# Nanobody variants against an AlpA family transcriptional regulator

The target is an AlpA family transcriptional regulator from Idiomarinaceae, possibly a single domain of the full protein. Its binding site spans several helices and neighboring loops, mixing hydrophobic and charged side chains. The binder is a 122-residue nanobody (VHH).

Target sequence: MYQEPSPENRSEILKRYNQTERMLRSCEVLDMLAVSRTSWWRYEQANLVPPARTLGGLKYWRLSSILYFIENMPASRSESCAA

Starting binder sequence: QVQLAESGGGLVQAGGSLRLSCAASGRDLNFLSQGWFRQAPGKERDFVAGILVIHGATYYADSVKGRFTITRDNYKNTLYLQMDSLKPEDTAVYYCKGFRLLPETGGSEVVWGQGTLVTVSS

Predicted starting complex, target first:
Amino acid sequence: MYQEPSPENRSEILKRYNQTERMLRSCEVLDMLAVSRTSWWRYEQANLVPPARTLGGLKYWRLSSILYFIENMPASRSESCAA
Amino acid sequence: QVQLAESGGGLVQAGGSLRLSCAASGRDLNFLSQGWFRQAPGKERDFVAGILVIHGATYYADSVKGRFTITRDNYKNTLYLQMDSLKPEDTAVYYCKGFRLLPETGGSEVVWGQGTLVTVSS
């Protein structure tokens, strides 16, 4: 199951990448993760990835959430769910 | 200021193999991810394979899974696509792509190569 990073973890990861917090649209998330839309949708349904925020009917993700996920995901989880 | 250059394309018989290379050059070669895309004549550019640079996780289009392998040499900053069991439907211009974050809240950048033609004859 995906677990949200603490405020401290978010601050640390943003500093490491020399970034400030911002919201990402789905296309940017797909580019960032180098994954197909179909695979991303499947992972979302399985609660394996950071959940989207819905703002005015549009889906967004925090940059810090995606960066934290990239650094802390096991390689095998991107291909299958843990039992 | 960052450039990607593909090489290794050419003419090959069906069932044959090719290896594509994508060399990165420039400053701040800090891609988070890279991938391969292809565009056949009269068609849209389609995803082929992707890799998360730091993590090493790989992703493949269903049409190439089991036949193509994406790898990256982090020392050389070179992305590879090993293409085996090639079919005529794999004929396309193959493009290398990179994604990177820009420093100091500059957003992000997608970088594309110029493409390399792969022709698979029957």
């Amino acid at each position: 199951m995906y677990q949200e990073p603490s405020p401290e973890n978010r601050s640390e990861i943003l500093k490491r990448y020399n970034q400030t917090e911002r919201m990402l649209r789905s296309c940017e998330v797909l580019d960032m993760l180098a994954v197909s839309r179909t695979s991303w949708w499947r992972y979302e349904q399985a609660n394996l990835v950071p959940p989207a925020r819905t703002l005015g009917g549009l889906k967004y993700w925090r940059l810090s959430s995606i960066l934290y996920f990239i650094e802390n995901m096991p390689a095998s989880r991107s291909e299958s769910c843990a039992a | 200021q960052v450039q990607l250059a593909e090489s290794g394309g050419g003419l090959v018989q069906a069932g044959g193999s090719l290896r594509l290379s994508c060399a990165a050059s420039g400053r701040d070669l800090n891609f988070l991810s890279q991938g391969w895309f292809r565009q056949a004549p009269g068609k849209e550019r389609d995803f082929v394979a992707g890799i998360l640079v730091i993590h090493g996780a790989t992703y493949y289009a269903d049409s190439v899974k089991g036949r193509f392998t994406i790898t990256r040499d982090n020392y050389k900053n070179t992305l590879y696509l090993q293409m085996d069991s090639l079919k005529p439907e794999d004929t396309a211009v193959y493009y290398c792509k990179g994604f990177r974050l820009l420093p100091e809240t500059g957003g992000s950048e997608v970088v594309w190569g110029q493409g390399t033609l792969v022709t698979v004859s029957s």

All structures and binding effects described here are computed rather than measured. Numbering is sequential along each chain, not by an antibody scheme.

In the starting model, the binder's CDR1 meets target Asp31 and Met32, while CDR2 lies against target Tyr17, Leu33, Val35, Tyr43 and Met73. CDR3 reaches the target's Asn18–Gln19 loop and its acidic Glu28 and Asp31. Each variant adds binder mutations to the incumbent, the best design so far, and is compared with it.

## 1. A57L+T58S

Following A57L+T58S, the target is predicted to be bound better than by the starting design. In CDR2, Ala57 only grazes target Met73, whereas Leu57 rests against it, a plausible gain in hydrophobic contact. Ser58 gives up the threonine's marginal contact with target Glu79. The gain comes despite lost contacts with target Tyr17, Asn18 and Glu28 elsewhere. Both mutations are carried forward.

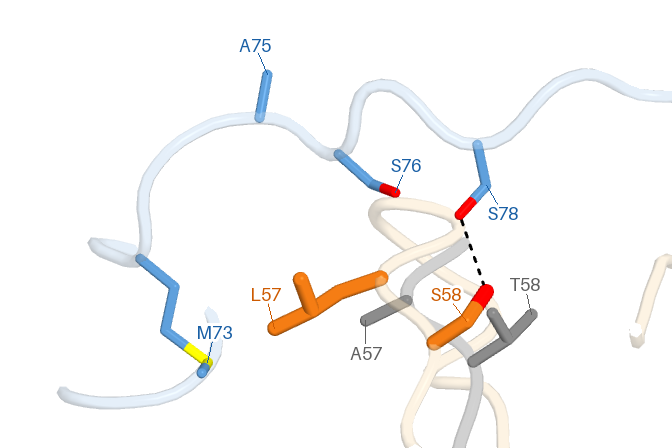
A57L+T58S near target Met73 and Ser78, with old side chains in gray, new ones in orange and target residues in blue. The close-ups each come from a single predicted structure, whose polar contacts are dashed; only those that persist from model to model count as bonds in the text.

## 2. S33G+F99I

The S33G+F99I variant is predicted to engage the target far less strongly than the incumbent. In the incumbent, CDR1 Ser33 hydrogen-bonds to the backbone of target Asp31 and Met32, and CDR3 Phe99 covers the same two residues. The variant cannot be placed reliably, so its contacts are unknown. Removing both a hydroxyl and an aromatic ring may undermine this shared anchor.

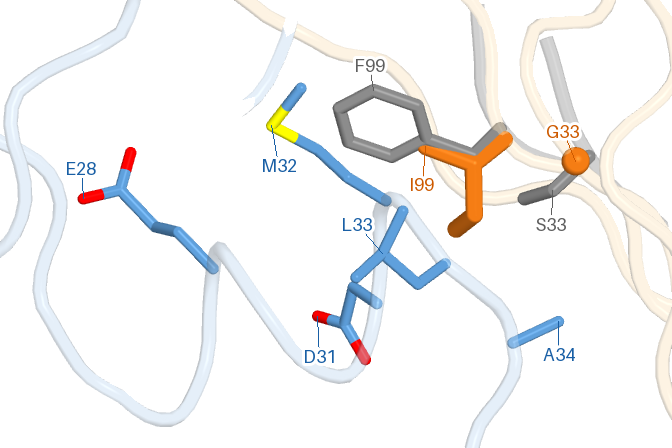
S33G+F99I beside target Glu28, Asp31 and Met32.

## 3. L52F+F99L

According to the structural model, L52F+F99L greatly decreases binding, and again no dependable arrangement emerges. In the incumbent, CDR2 Leu52 sits against target Leu33 and Met73, where phenylalanine may be too bulky. Leu99 keeps hydrophobic character but lacks the flat ring that lies over target Asp31 and Met32. Either change could be responsible.

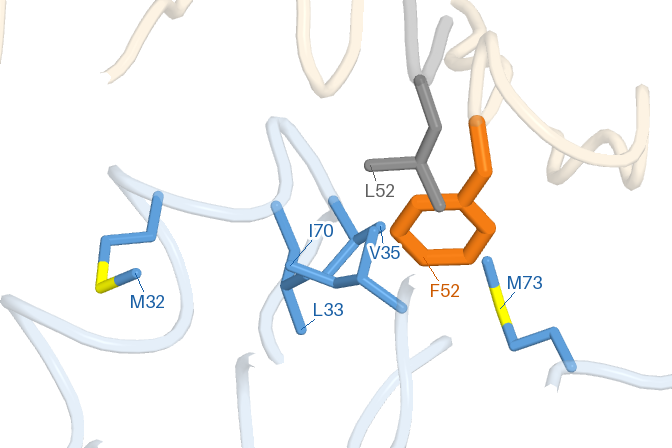
L52F among target Leu33, Ile70 and Met73.

## 4. E104L+G106R

Predicted binding with E104L+G106R improves. In CDR3, Glu104 has no stable contact, whereas Leu104 leans on target Asn18 and forms a backbone-to-backbone hydrogen bond with it. Arg106 finds no lasting partner and loses the glycine's backbone bond to target Arg22. Elsewhere, binder Phe47 gains target Ala34, Phe99 regains target Glu28, and Pro103 loosens from target Asn18. The loop may simply be better seated. Both mutations are kept.

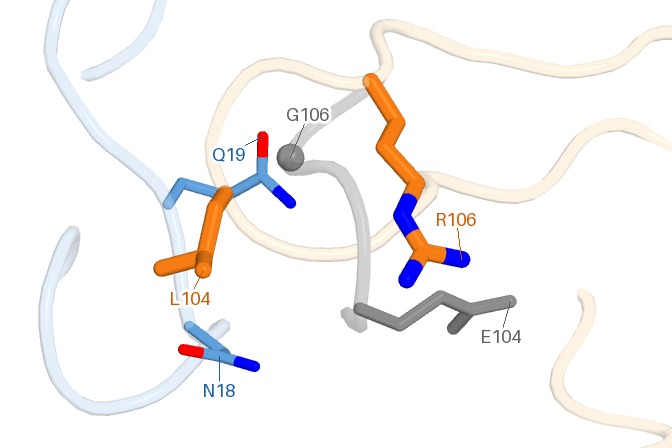
E104L+G106R near target Asn18 and Gln19, with the old binder superimposed on the new pose.

## 5. G50A+P103L

In the model, G50A+P103L binds far less tightly than the incumbent. CDR2 Ala50 presses more closely on target Ala34 than glycine does, but binder Ser33 loses its bond to target Asp31. CDR3 Leu103, like the proline, only skims the target, and neighboring Leu104 loses its hold on target Asn18. Crowding at position 50 and a less constrained CDR3 are both plausible causes.

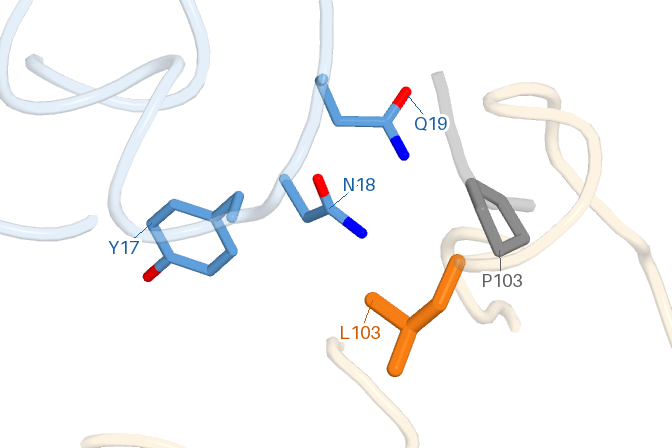
P103L beside target Tyr17, Asn18 and Gln19.

## 6. V53M+V110I

Computationally, the binder carrying V53M+V110I binds unfavorably compared with the incumbent. CDR2 position 53 has no stable target contact as either valine or methionine. In CDR3, Ile110 lies against target Asp31 just as Val110 does. The contacts do not explain the decline.

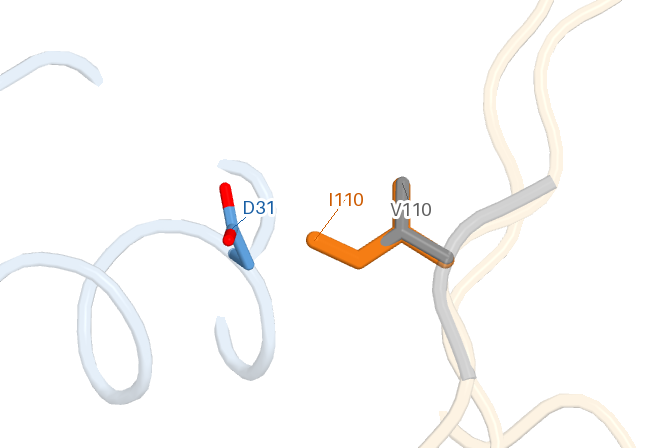
V110I next to target Asp31.

## 7. T105S+V110I

Following T105S+V110I, the target is expected to be bound about as well as by the incumbent, which stays. CDR3 position 105 brushes target Thr20 with either side chain. Ile110 touches target Asp31 only lightly here, while binder Leu104 adds a backbone bond to target Thr20. Isoleucine thus seems tolerable at 110, which points tentatively to Met53 as the liability in variant 6.

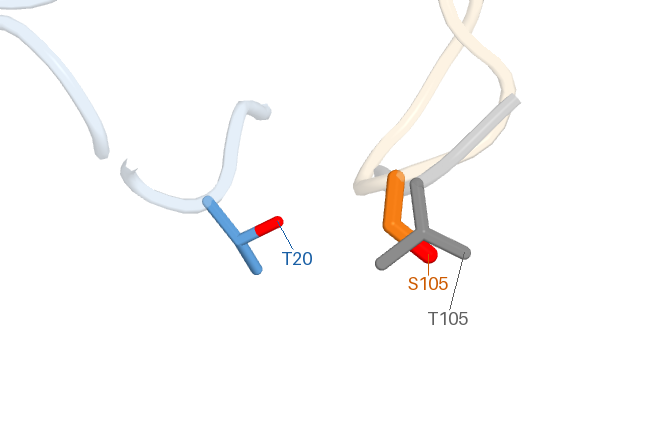
T105S next to target Thr20.

## 8. S58T+L104G

The S58T+L104G variant is predicted to engage the target less strongly than the incumbent. Gly104 keeps the backbone bond to target Asn18 but has no side chain to lay against it. Restored Thr58 remains peripheral, and binder His55 gains contact with target Ile70. The result suggests that the leucine side chain contributes, although the reversion at 58 may share the cost.

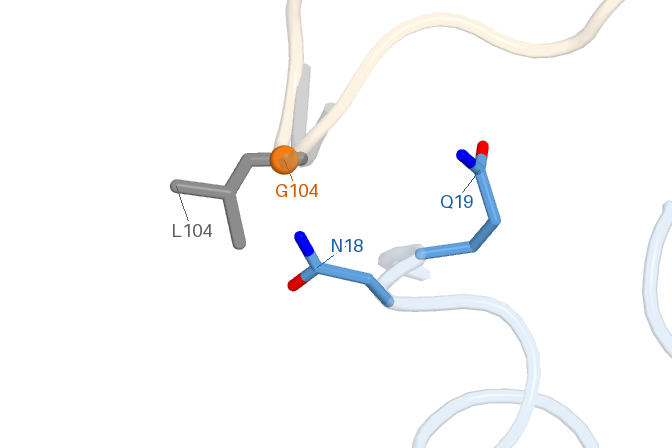
L104G beside target Asn18 and Gln19.

## 9. G50D+G56F

According to the structural model, G50D+G56F sharply decreases binding. Asp50 pushes a carboxylate against the nonpolar target Ala34, while Phe56, also in CDR2, merely grazes target Ser76 and Ser78. As with Ala50, binder Ser33 loses its bond to target Asp31. Binder Phe47 and Tyr59 also release target Val35, and new contacts between His55 and target Glu71 do not compensate. A side chain at 50 may wedge the surfaces apart.

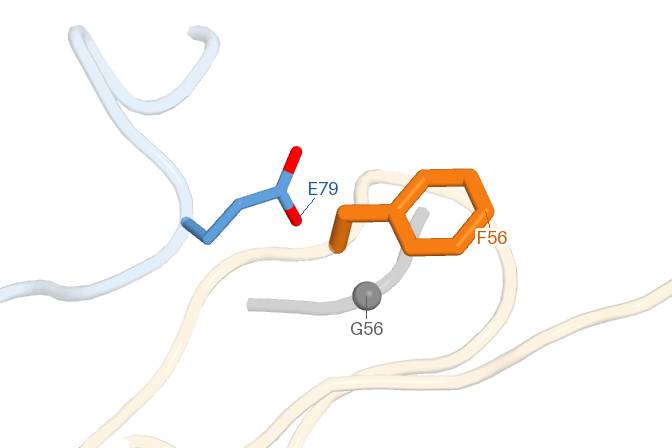
G56F near target Glu79.

## 10. L32S+Q34S

Predicted binding with L32S+Q34S worsens greatly. In CDR1, Leu32 lies against target Met32, and the small, polar serine abandons that contact. Binder position 34 stays at the fringe of target Ala34. Binder Leu101 also loses target Leu67, although His55 gains target Ile70. Reduced hydrophobic coverage is the likeliest explanation.

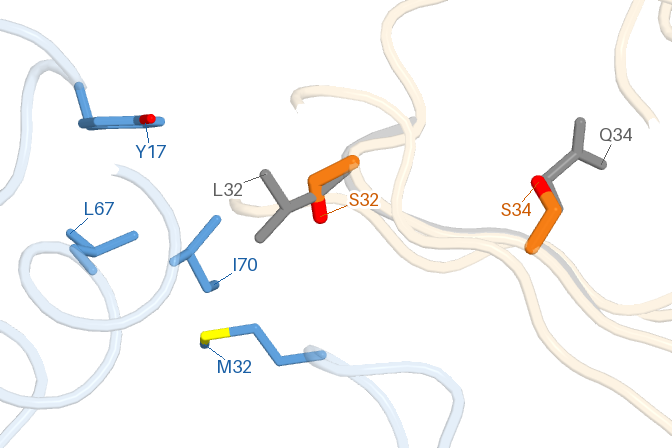
L32S+Q34S with target Tyr17, Met32, Leu67 and Ile70.

## 11. L52E+Y59F

The model suggests that L52E+Y59F binds far less tightly than the incumbent. Glu52 leaves target Leu33 and Met73 for target Ile70, bringing a charge into nonpolar surroundings. CDR2 Phe59 preserves the tyrosine's contact with target Val35, and binder His55 gains a bond to the backbone of target Glu71. The glutamate is the stronger suspect, though loss of the tyrosine hydroxyl is not tested separately.

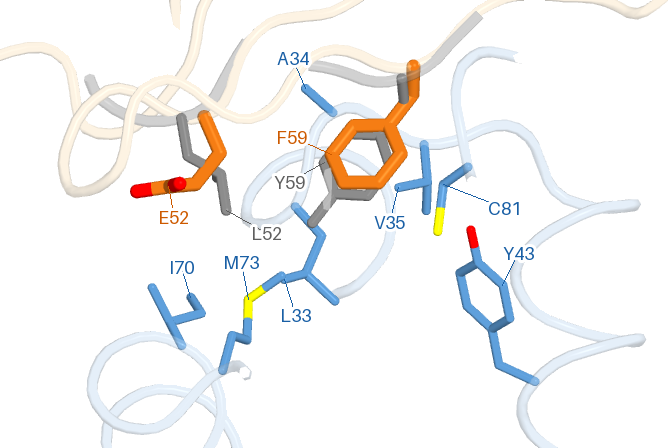
L52E+Y59F near target Leu33, Val35, Tyr43 and Met73.

## 12. L29S+I54V

Computationally, the binder carrying L29S+I54V binds comparably to the incumbent, which is retained. CDR1 position 29 has no stable contact before or after. In CDR2, the shorter Val54 only just reaches target Ile70 and Glu71, which Ile54 contacts fully, while binder Leu32 picks up target Tyr17. This edge of the interface appears forgiving.

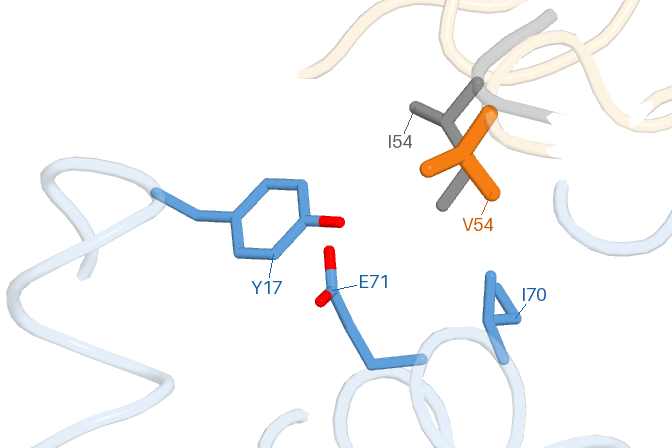
I54V near target Tyr17, Ile70 and Glu71.

## 13. Q34E+L57V

Following Q34E+L57V, the target is predicted to be bound better than by the incumbent. Binder Glu34, like the glutamine, makes only slight contact with target Ala34, and Val57 maintains the leucine's contact with target Met73. A smaller hydrophobic residue evidently suffices there, but the contacts do not account for the gain. Both mutations enter the incumbent.

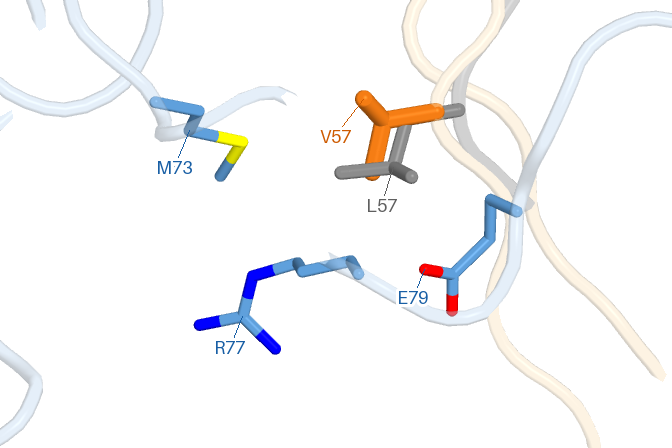
L57V beside target Met73, Arg77 and Glu79.

## 14. G50F+Y59I

The G50F+Y59I variant is predicted to engage the target far less strongly than the incumbent, and its pose shifts. Phe50 spreads over target Met32, Leu33 and Ala34, while Ile59 loses the tyrosine's contacts with target Val35 and Tyr43. Binder Phe47 releases target Val35 and Ser36, and Ser33 again loses its bond to target Asp31. The added contacts, including some with target Tyr17 and Glu71, seem to come at the expense of the original fit.

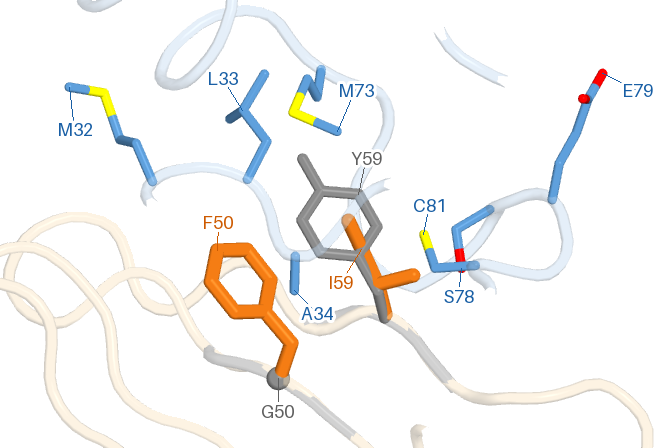
G50F+Y59I near target Met32, Leu33, Ala34 and Met73, with the old binder superimposed on the new pose.

## 15. Y59G+G107E

According to the structural model, Y59G+G107E greatly decreases binding and gives a different pose. Position 59 leaves target Val35 and Tyr43 and ends up loosely near target Arg16 and Tyr17. CDR3 position 107 moves from the edge of target Arg22 to that of target Leu48. Losing the aromatic ring may remove a support that orients the binder, although replacing the flexible glycine could also contribute.

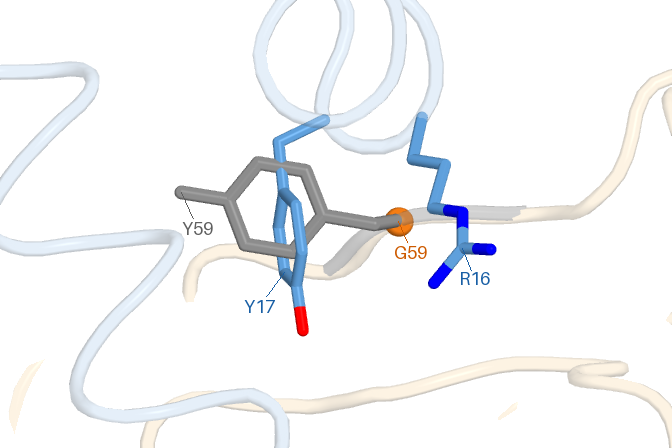
Y59G with target Arg16 and Tyr17, the old binder superimposed on the new pose.

## 16. L32D+Y59V

Predicted binding with L32D+Y59V worsens markedly. Binder Asp32, like serine before it, fails to hold target Met32. Val59 retains target Val35 but falls short of target Tyr43. Binder Leu101 gains target Met32 and His55 bonds to the backbone of target Met73, while Ile54 and Leu104 lose side-chain contacts. Both mutations shrink a contacting side chain, so both may be costly.

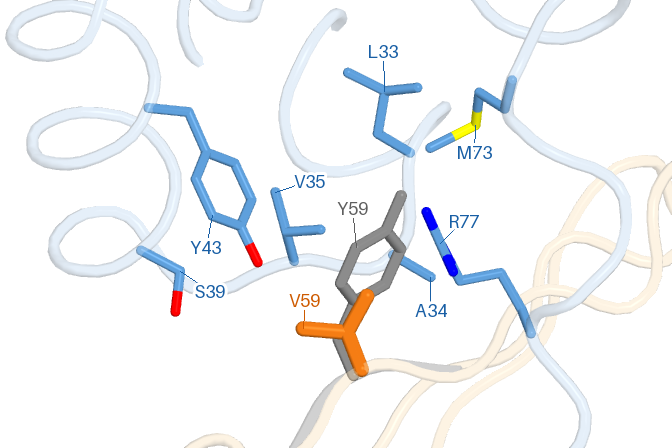
Y59V near target Val35 and Tyr43.

## 17. S58D+T105N

In the model, S58D+T105N binds less tightly than the incumbent. Asn105 forms a hydrogen bond with target Thr20, which the threonine only brushes. Asp58 drifts from the edge of target Glu79 toward target Arg77 without forming a salt bridge. Binder Tyr59 gains target Ala34, but Val57 loses target Met73. That loss may outweigh the new bond.

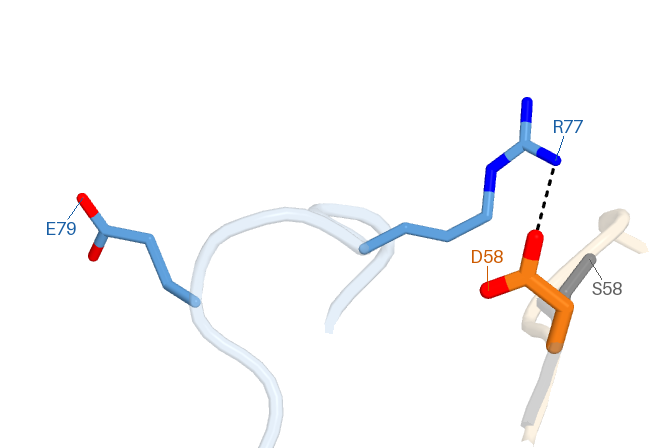
S58D near target Arg77 and Glu79.

## 18. L52G+S58N

Computationally, the binder carrying L52G+S58N binds very unfavorably compared with the incumbent. Gly52 vacates the space against target Leu33 and Met73, while Asn58 stays peripheral. Binder Lys97 and Val110 loosen from target Asp31 and Ile54 leaves target Glu71, although contacts appear with target Tyr17, Ala34 and Ile70. Together with the phenylalanine and glutamate variants, this suggests that position 52 needs both the size and the hydrophobicity of leucine.

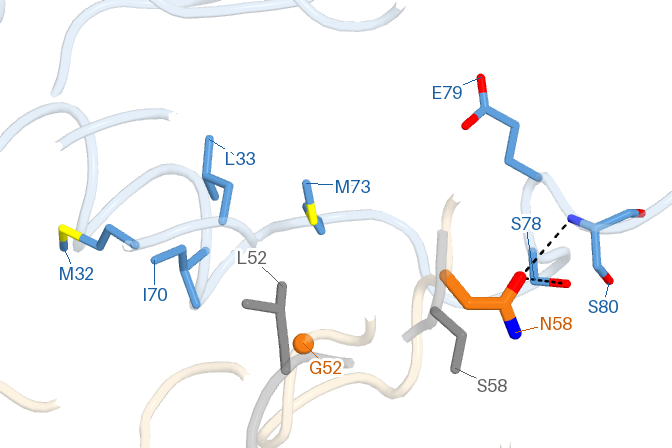
L52G+S58N with target Leu33, Met73, Ser78 and Ser80.

## 19. H55W+S108Y

Following H55W+S108Y, the target is predicted to be bound far worse than by the incumbent. CDR2 Trp55 keeps the hydrogen bond to the backbone of target Ile70 and adds contact with target Glu71 and Met73. CDR3 Tyr108 likewise keeps its bond to target Glu28 and lies against it. However, binder Phe99 loses target Glu28, Ile54 loses target Glu71, and Leu102 loses its backbone bond to target Gln19. The large rings may displace their neighbors, a cost not offset by new CDR3 contacts with target Tyr17 and Asn18.

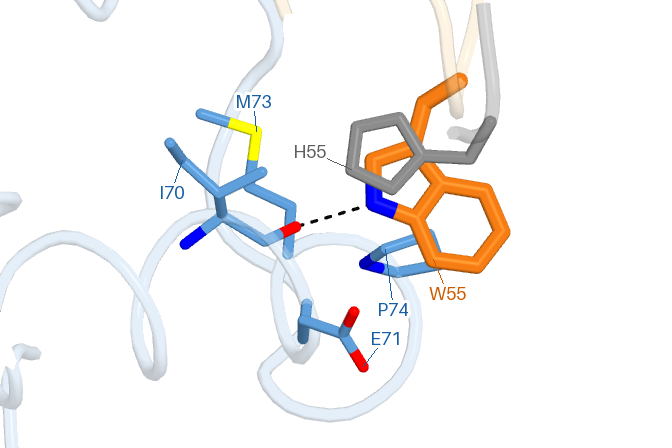
H55W beside target Ile70, Glu71 and Met73.

## The resulting design and the target's preferences

The best design is variant 13, which differs from the start by Q34E+A57V+T58S+E104L+G106R. It is predicted to bind far better than the starting design, and its interface is modelled with confidence.

Final binder sequence: QVQLAESGGGLVQAGGSLRLSCAASGRDLNFLSEGWFRQAPGKERDFVAGILVIHGVSYYADSVKGRFTITRDNYKNTLYLQMDSLKPEDTAVYYCKGFRLLPLTRGSEVVWGQGTLVTVSS

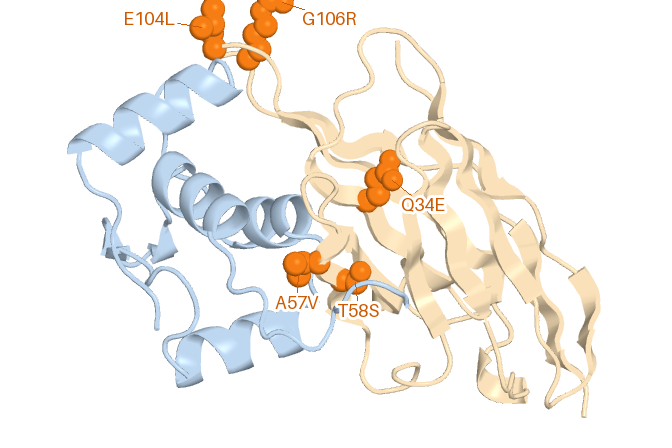
The whole final complex, with the target in pale blue, the binder in pale orange and side chains that differ from the start as orange spheres.

Because the mutations come in pairs, preferences at single positions remain inferences. The predictions favor close-fitting hydrophobic coverage: binder Leu32 and Phe99 on target Met32, Leu52 on target Leu33 and Met73, and valine or leucine at 57 on target Met73. They also favor tyrosine at 59, spanning target Val35 and Tyr43, with framework Phe47 covering target Ala34 to Ser36.

Polar contacts complete the favored interface. Binder Ser33 bonds to the backbone of target Asp31 and Met32, His55 to that of target Ile70, and Ser108 to target Glu28. Binder Lys97 and Asp62 form salt bridges with target Asp31 and Arg42, respectively. In CDR3, the backbones of Leu102 and Leu104 bond to target Gln19 and Asn18, with leucine preferred at 104. Conservative changes at binder positions 54, 105 and 110 appear tolerable.

The predictions disfavor replacing binder Gly50, putting small polar or charged residues at 32, altering Leu52, removing the ring at 59 or 99, and placing bulky aromatics at 55 and 108 together. Above all, they favor preserving the existing fit over adding contacts that dislodge it.